The target is the putative invertase inhibitor from Platanus acerifolia.

Target sequence: ADIVQGTCKKVAQRSPNVNYDFCVKSLGADPKSHTADLQGLGVISANLAIQHGSKIQTFIGRILKSKVDPALKKYLNDCVGLYADAKSSVQEAIADFKSKDYASANVKMSAALDDSVTCEDGFKEKKGIVSPVTKENKDYVQLTAISLAITKLLGA

Starting minibinder sequence: SEVRRRARAILDSEEIQRLKEENRDSAIGRRLARRLAFLKAAYEGPGRGQRAALRQFVRLYPKAVAAVRRK

The two are predicted to dock like this:
């Protein structure tokens, strides 16, 4: 098994949030993953999270500019702010990975994961509304959880 | 140390405890509560790496407070 498969096996064993097949498919889609070391895979997953989070922010922004159920508006606005916080945290965590500060990367990846969970949970505050981003939030949680688990494998 | 004093000030703040309690029924408020719980755990934890952990959690709490206040 190559480093992607081996790493994803360890990640899925440590993180109930992470599906093995998702991990292999996500990391494997980046050609650099096949020659990366463990630190590199942590950075690749963190960059995938940034890309996915930016798509989520863009999607929510389009909903907010269109006709939107007023009941959803507050929670969609909360999610925009949460994903902005998450993006900042992941960008700092990538710098931490590159400087081998895996303890700091761990904290910042955990914070970003938590921001996505917070976005999804917000829609549960009011009856009769459904999150329009449940799948996207789940994928973001997995991408951040992969990087988070890798910080632990690196000794965080 | 400076970061330890800042962490203590946050943990002892009656205003922040009031914000946490007043907003406990919202996801944004529960995020603030989790940030404070992590800061407290780092503050009370064993010493190696404590300063680095405190520095990270002290940076996270202002955004959580700001989000609650925007309500």
């Amino acid at each position: 098994a190559d480093i992607v498969q081996g790493t994803c096996k360890k990640v899925a064993q440590r993180s109930p949030n992470v599906n093995y097949d998702f991990c292999v498919k996500s990391l494997g889609a980046d050609p650099k993953s096949h020659t990366a070391d463990l630190q590199g895979l942590g950075v690749i997953s963190a960059n995938l999270a940034i890309q996915h989070g930016s798509k989520i922010q863009t999607f929510i922004g389009r909903i907010l500019k269109s006709k939107v159920d007023p009941a959803l508006k507050k929670y969609l606005n909360d999610c925009v702010g949460l994903y902005a916080d998450a993006k900042s945290s992941v960008q700092e965590a990538i710098a931490d990975f590159k400087s081998k500060d895996y303890a700091s990367a761990n904290v910042k990846m955990s914070a970003a994961l938590d921001d996505s969970v917070t976005c999804e949970d917000g829609f549960k505050e009011k009856k009769g509304i459904v999150s329009p981003v449940t799948k996207e939030n789940k994928d973001y949680v997995q991408l951040t959880a992969i990087s988070l688990a890798i910080t632990k494998l690196l000794g965080a | 140390s400076e970061v330890r004093r800042r962490a203590r000030a946050i943990l002892d703040s009656e205003e922040i405890q009031r914000l946490k309690e007043e907003n406990r029924d919202s996801a944004i408020g529960r995020r603030l509560a989790r940030r404070l719980a992590f800061l407290k755990a780092a503050y009370e934890g064993p010493g190696r790496g404590q300063r680095a952990a405190l520095r990270q959690f002290v940076r996270l709490y202002p955004k959580a407070v700001a989000a609650v206040r925007r309500k």

All structures and binding effects described here are computed, and none has been measured.

## Mutant 1: positions 28 and 35

With binder isoleucine 28 changed to asparagine and arginine 35 to valine, the predicted grip on the target loosens sharply. In the starting design, these helix 3 residues do different jobs: Ile28 rests against target Asp78 and Leu82, while Arg35 forms salt bridges with target Asp114 and Asp115. The mutant cannot be placed reliably on the target. Losing either the nonpolar contact or the positive charge could be responsible. The starting design remains the baseline.

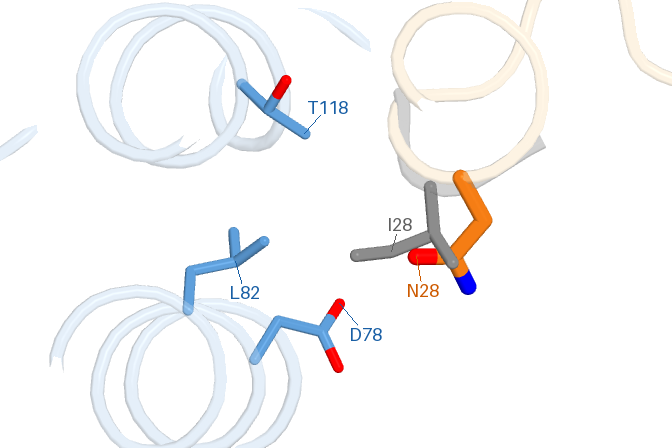
Isoleucine 28 to asparagine near target Asp78, Leu82 and Thr118, with the old side chain gray, the new one orange and target residues blue. Only one of the repeated predictions is pictured each time, with dashes for its possible hydrogen bonds; the text goes by what most predictions agree on, which may be fewer bonds.

## Mutant 2: positions 26 and 56

Due to serine 26 to asparagine and glutamine 56 to valine, the modelled interaction is reinforced. Binder loop residue 26 only grazes target Glu125 in either form. On helix 4, Val56 keeps the glutamine's packing against target Val107 and Lys108 but gives up its hydrogen bond. A compact nonpolar group may suit that surface, although the mutations are not separated and binder Lys71 also gains a salt bridge to target Asp78. Both mutations enter the baseline.

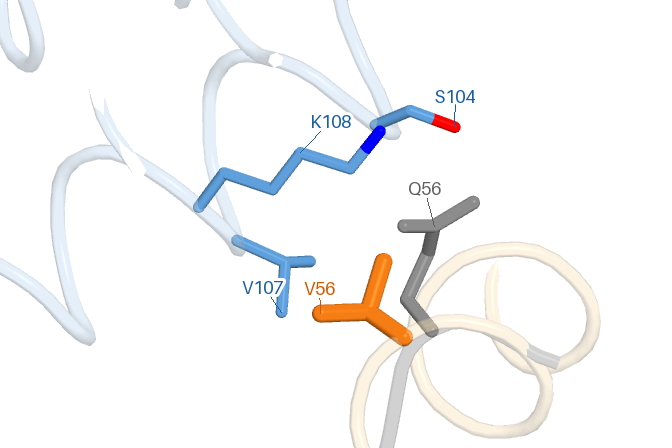
Glutamine 56 to valine, with target Ser104, Val107 and Lys108.

## Mutant 3: positions 26 and 56

The changes are asparagine 26 to leucine and valine 56 back to glutamine, and the computed verdict is slightly destabilizing for binding. Leu26 settles against target Glu125, and Gln56 lies on target Val107 and Ala111. The binder shifts, taking its Ile28 and Arg31 off target Leu82, which may outweigh the new contacts. The baseline stands.

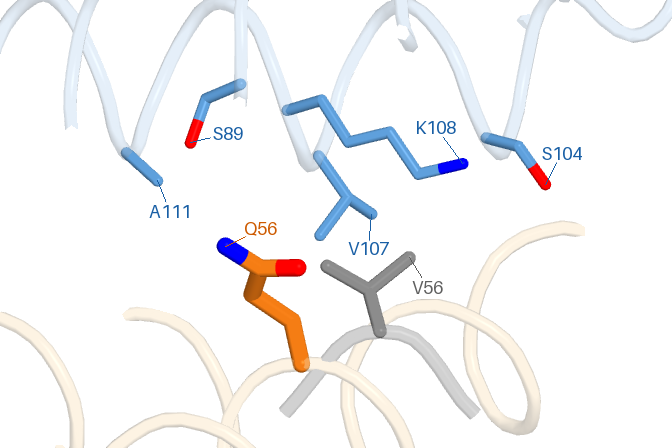
Valine 56 to glutamine, with target Val107, Lys108 and Ala111.

## Mutant 4: position 52

The predicted grip of the alanine 52 to tryptophan mutant is far looser. Ala52, on helix 4, touches target Ala103. Tryptophan keeps that contact, hydrogen bonds to the same residue's backbone and reaches target Val107. Elsewhere, binder Arg59 loses its salt bridge to target Glu92 while other bridges form. The contacts do not explain so large a drop, and alanine stays.

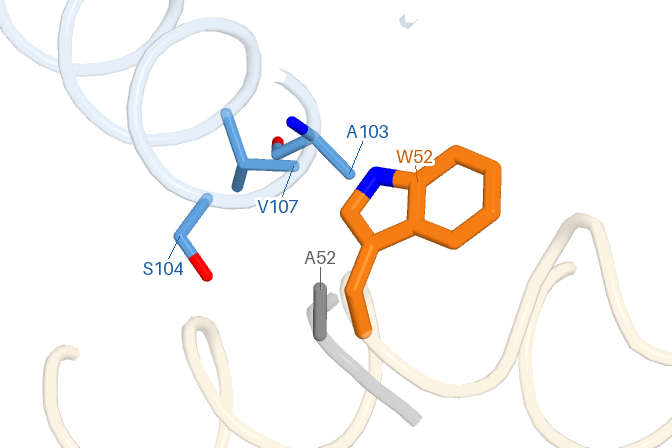
Alanine 52 to tryptophan, with target Ala103, Ser104 and Val107.

## Mutant 5: position 27

Due to alanine 27 to arginine, the modelled interaction is severely undermined. Ala27, on helix 3, sits against target Asp121 and hydrogen bonds through its backbone to target Glu125. Arginine would seem to complement these acids, yet the mutant has no dependable binding position. The site may leave too little room for a long side chain, and Ala27 is retained.

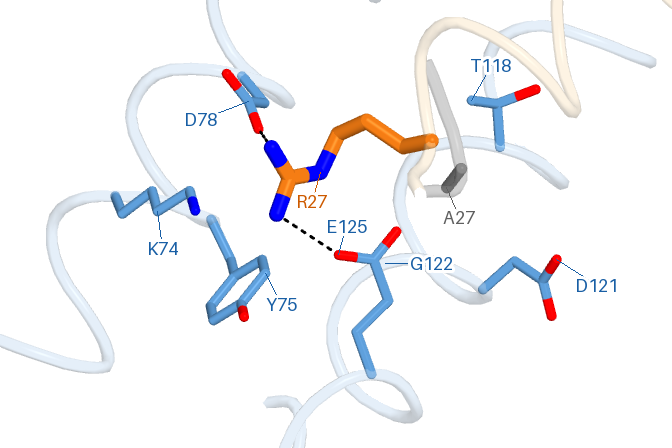
Alanine 27 to arginine, with target Asp78, Asp121 and Glu125.

## Mutant 6: position 28

For isoleucine 28 to phenylalanine, the predicted verdict is slightly destabilizing for binding. The ring still covers target Asp78 and Leu82 and extends to target Thr118. However, binder Arg31 loses its packing against target Leu82 and its salt bridge to target Asp85, suggesting that the ring crowds its neighbour. The baseline keeps isoleucine.

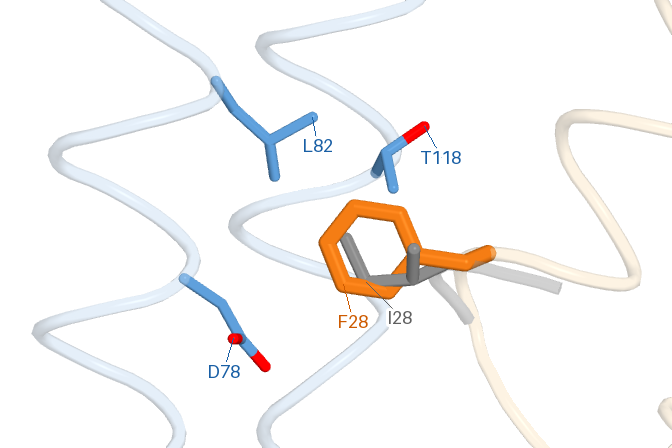
Isoleucine 28 to phenylalanine, with target Asp78, Leu82 and Thr118.

## Mutant 7: positions 17, 28, 35 and 59

With glutamine 17 to lysine, isoleucine 28 to phenylalanine, arginine 35 to methionine and arginine 59 to lysine, the computed grip loosens greatly. Position 17 makes no lasting target contact, and Lys59 preserves the salt bridge to target Glu92. Met35 leans on target Asp114 but cannot replace arginine's charge pairing with target Asp115. The binder moves, and Phe28 leaves target Asp78 and Leu82. Disruption along helix 3 is a plausible cause, and none of these mutations is kept.

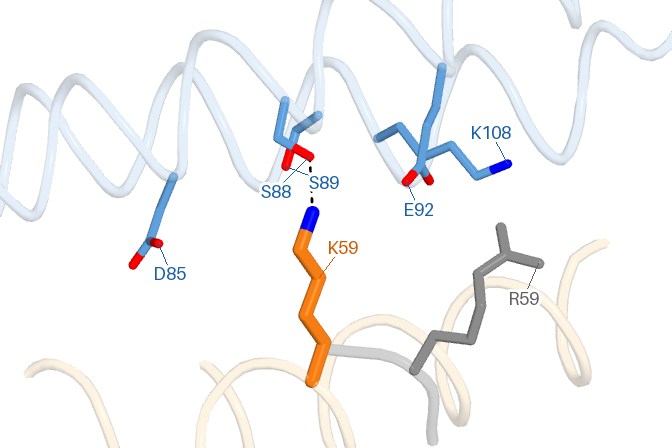
Arginine 59 to lysine, with target Ser88, Glu92 and Lys108.

## Mutant 8: positions 25, 28, 31 and 59

Due to aspartate 25 to arginine, isoleucine 28 to histidine, arginine 31 to methionine and arginine 59 to tryptophan, the predicted interaction is badly undermined. Residue 25 stays peripheral, and His28 retains the isoleucine's packing partners. Met31 and Trp59 still touch the target, but the salt bridges from Arg31 to target Asp85 and Asp115, and from Arg59 to target Glu92, disappear. Neutral packing probably substitutes poorly for charge pairing here. The baseline is unchanged.

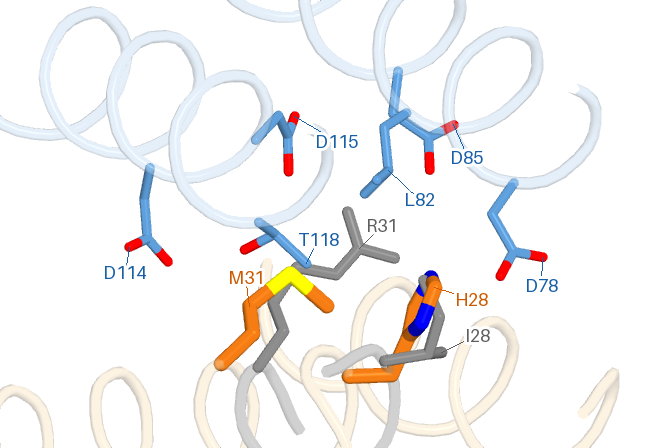
Arginine 31 to methionine and isoleucine 28 to histidine, with target Asp78, Leu82, Asp85 and Asp115.

## Mutant 9: position 56

The change is valine 56 to aspartate, and the modelled verdict is slightly stabilizing for binding. Valine offers only packing, against target Val107 and Lys108. Aspartate stays on Val107, hydrogen bonds to target Ser104 and forms a salt bridge with Lys108. A short acid appears to suit this basic spot on a largely acidic surface. Binder Arg35 also picks up a bridge to target Asp114. Asp56 joins the baseline.

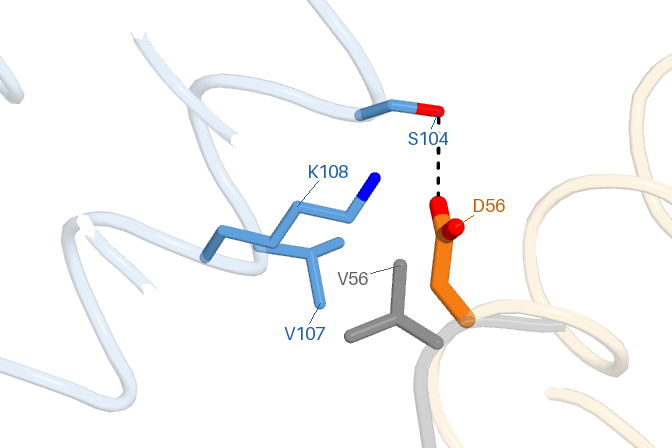
Valine 56 to aspartate, with target Ser104, Val107 and Lys108.

## Mutant 10: position 71

The predicted grip of the lysine 71 to arginine mutant neither tightens nor loosens appreciably. The binder's terminal lysine already pairs with target Asp78. Arginine adds a salt bridge to target Glu125 and lies against target Lys74, whose like charge may offset the gain. The baseline keeps lysine.

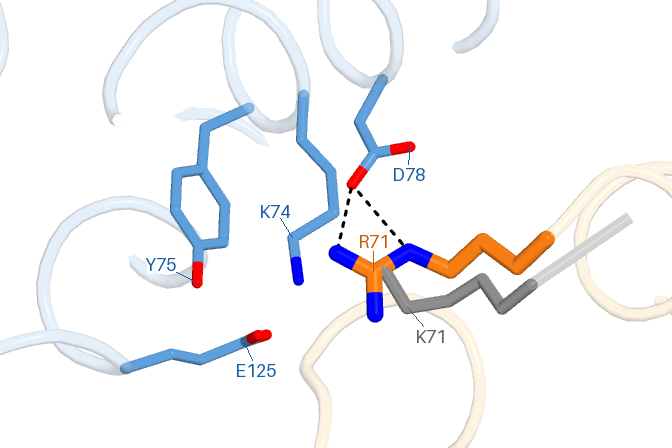
Lysine 71 to arginine, with target Lys74, Asp78 and Glu125.

## Mutant 11: positions 31, 34, 56 and 63

Due to arginine 31 to threonine, arginine 34 to alanine, aspartate 56 to alanine and lysine 63 to asparagine, the computed interaction is heavily undermined. The original side chains supply salt bridges to target Asp85, Asp115, Asp114 and Lys108, and Lys63 hydrogen bonds to target Ser88. With short, neutral replacements, no trustworthy complex emerges. The combined loss of charge pairing is the likely cause, and the mutant is set aside.

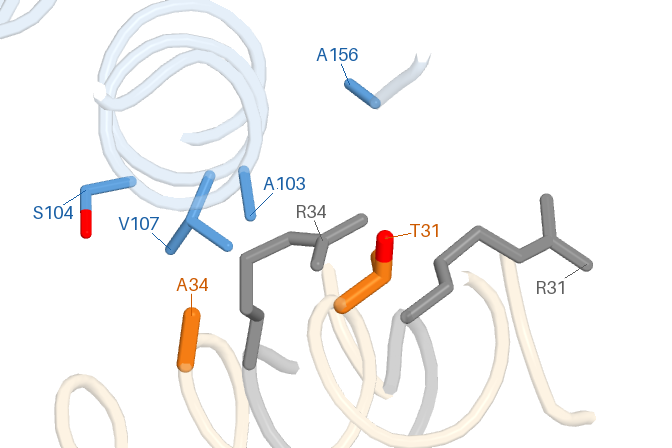
Arginine 31 to threonine and arginine 34 to alanine, with the old binder overlaid on the new pose, beside target Ala103, Ser104, Val107 and Ala156.

## Mutant 12: positions 28, 38, 45 and 71

For isoleucine 28 to leucine, phenylalanine 38 to arginine, glycine 45 to serine and lysine 71 to arginine, the predicted verdict is slightly stabilizing for binding. Leu28 preserves the packing against target Asp78 and Leu82. Arg38 hydrogen bonds to target Ser110, whereas phenylalanine has no consistent partner, and loop residue 45 has none in either form. Arg71 again bridges target Asp78 and Glu125. Since that mutation is neutral alone, the gain probably involves the others. All four enter the baseline.

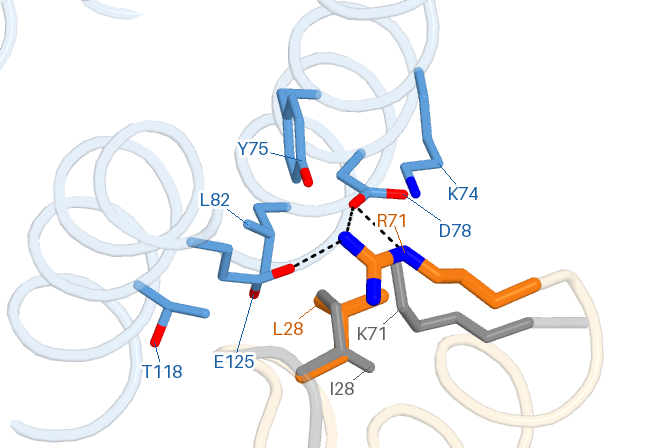
Lysine 71 to arginine and isoleucine 28 to leucine, with target Lys74, Asp78, Leu82 and Glu125.

## Mutant 13: position 26

The modelled grip of the asparagine 26 to threonine mutant is about unchanged. Threonine rests on target Glu125, which asparagine only brushes, while binder Arg38 loses its hydrogen bond to target Ser110. These small changes may cancel, or may both matter little. Asn26 stays.

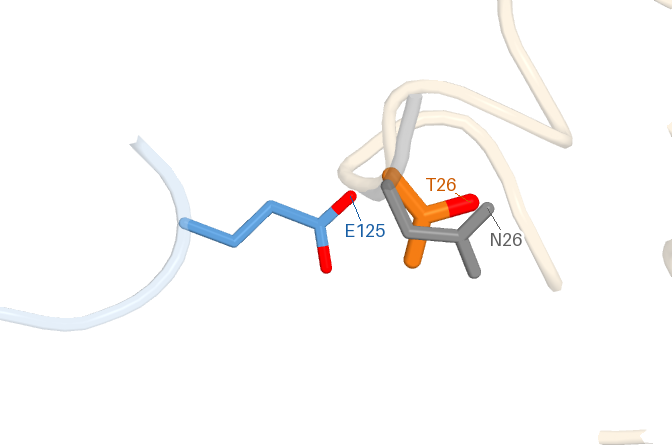
Asparagine 26 to threonine, with target Glu125.

## Mutant 14: positions 38 and 71

Due to arginine 38 to tyrosine and arginine 71 to tyrosine, the predicted interaction is undermined. Tyr38 fails to keep the hydrogen bond to target Ser110. Tyr71 still touches target Lys74 but, being uncharged, forms no salt bridges with target Asp78 and Glu125. Either loss could contribute, and both arginines are retained.

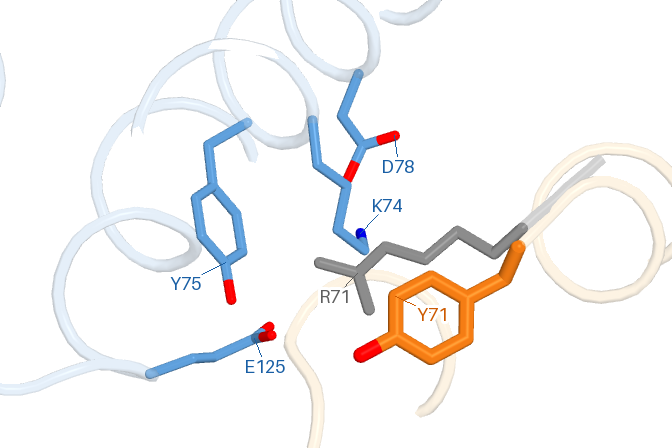
Arginine 71 to tyrosine, with target Lys74, Asp78 and Glu125.

## Mutant 15: positions 57 and 71

The changes are phenylalanine 57 to methionine and arginine 71 to tryptophan, and the computed verdict is destabilizing for binding. Met57 meets target Val107 as phenylalanine does. Trp71 merely skims target Lys74, and the bridges to target Asp78 and Glu125 are gone. Alongside mutant 14, this suggests that positive charge is useful at position 71, though neither mutant isolates it. The baseline holds.

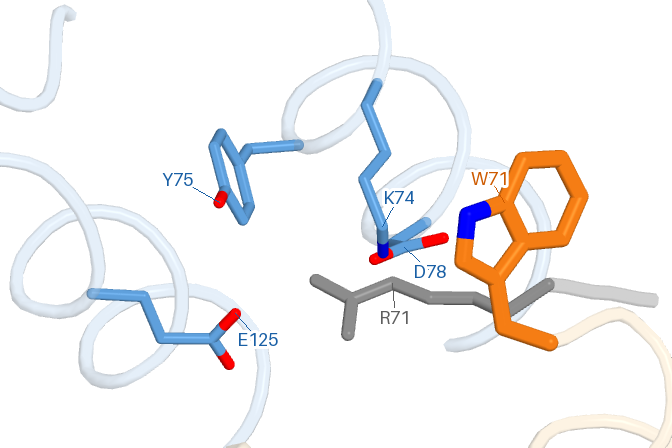
Arginine 71 to tryptophan, with target Lys74, Asp78 and Glu125.

## Mutant 16: positions 26, 27, 31 and 56

With asparagine 26 to arginine, alanine 27 to tyrosine, arginine 31 to tyrosine and aspartate 56 to glycine, the predicted grip loosens. Residue 26 remains marginal, while Tyr27 spreads over a patch including target Tyr75, Asp78 and Gly122. Tyr31 trades arginine's salt bridges for a hydrogen bond to target Asp115, and Gly56 gives up target Ser104 and Lys108. The binder shifts, pulling Leu28 off target Asp78 and Leu82. The added aromatic contact apparently cannot repay these losses, and the mutant is not kept.

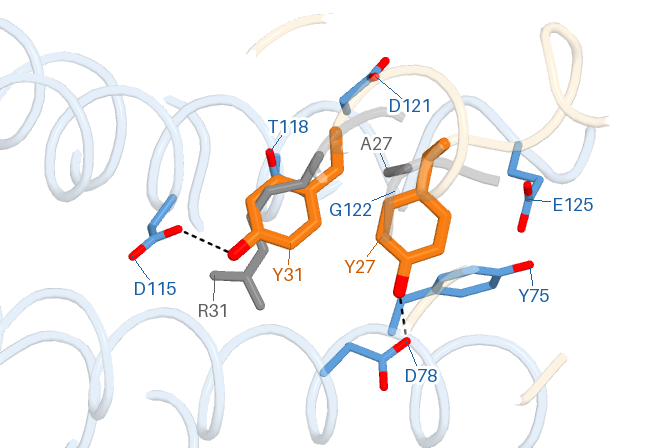
Alanine 27 to tyrosine and arginine 31 to tyrosine, with target Tyr75, Asp78, Asp115 and Glu125.

## What the predictions favor

Mutant 12 is the best design overall and is predicted to bind far better than the start, with a confidently modelled interface. It carries Asn26, Leu28, Arg38, Ser45, Asp56 and Arg71.

Final sequence: SEVRRRARAILDSEEIQRLKEENRDNALGRRLARRLARLKAAYESPGRGQRAALRDFVRLYPKAVAAVRRR

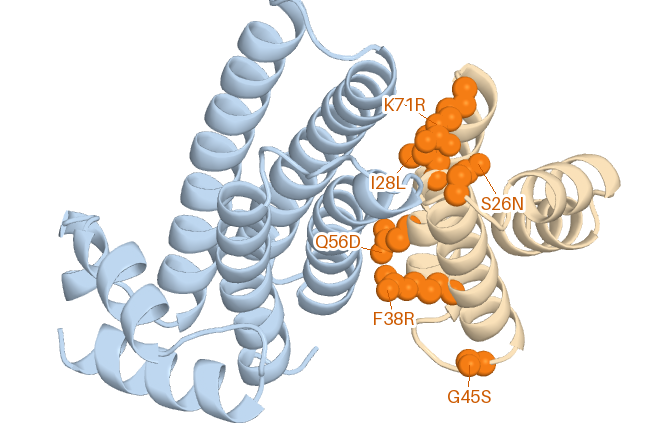
The whole final complex, with the target pale blue, the binder pale orange and side chains that differ from the start as orange spheres.

The predictions favor a positively charged binder face against the target's acidic helices. On binder helix 3, Arg31, Arg34 and Arg35 engage the cluster of target Asp85, Asp114 and Asp115, and Arg38 reaches target Ser110. Basic residues at binder positions 59, 63 and 71 meet target Glu92, Asp85 and Asp78, respectively, with lysine or arginine serving about equally at 71. Much of the support for these charges comes from combined mutations, so their individual worth is uncertain.

Among these charges, the favored binder has a small residue at 27, leucine or isoleucine at 28 against target Leu82, and nonpolar residues at 57 and 60 against target Val107 and Ala111. At 56, facing target Lys108, aspartate is slightly preferred to valine. The predictions argue against bulky side chains at 27 and 52, and against exchanging salt-bridging arginines for neutral residues, even ones that still pack against the target.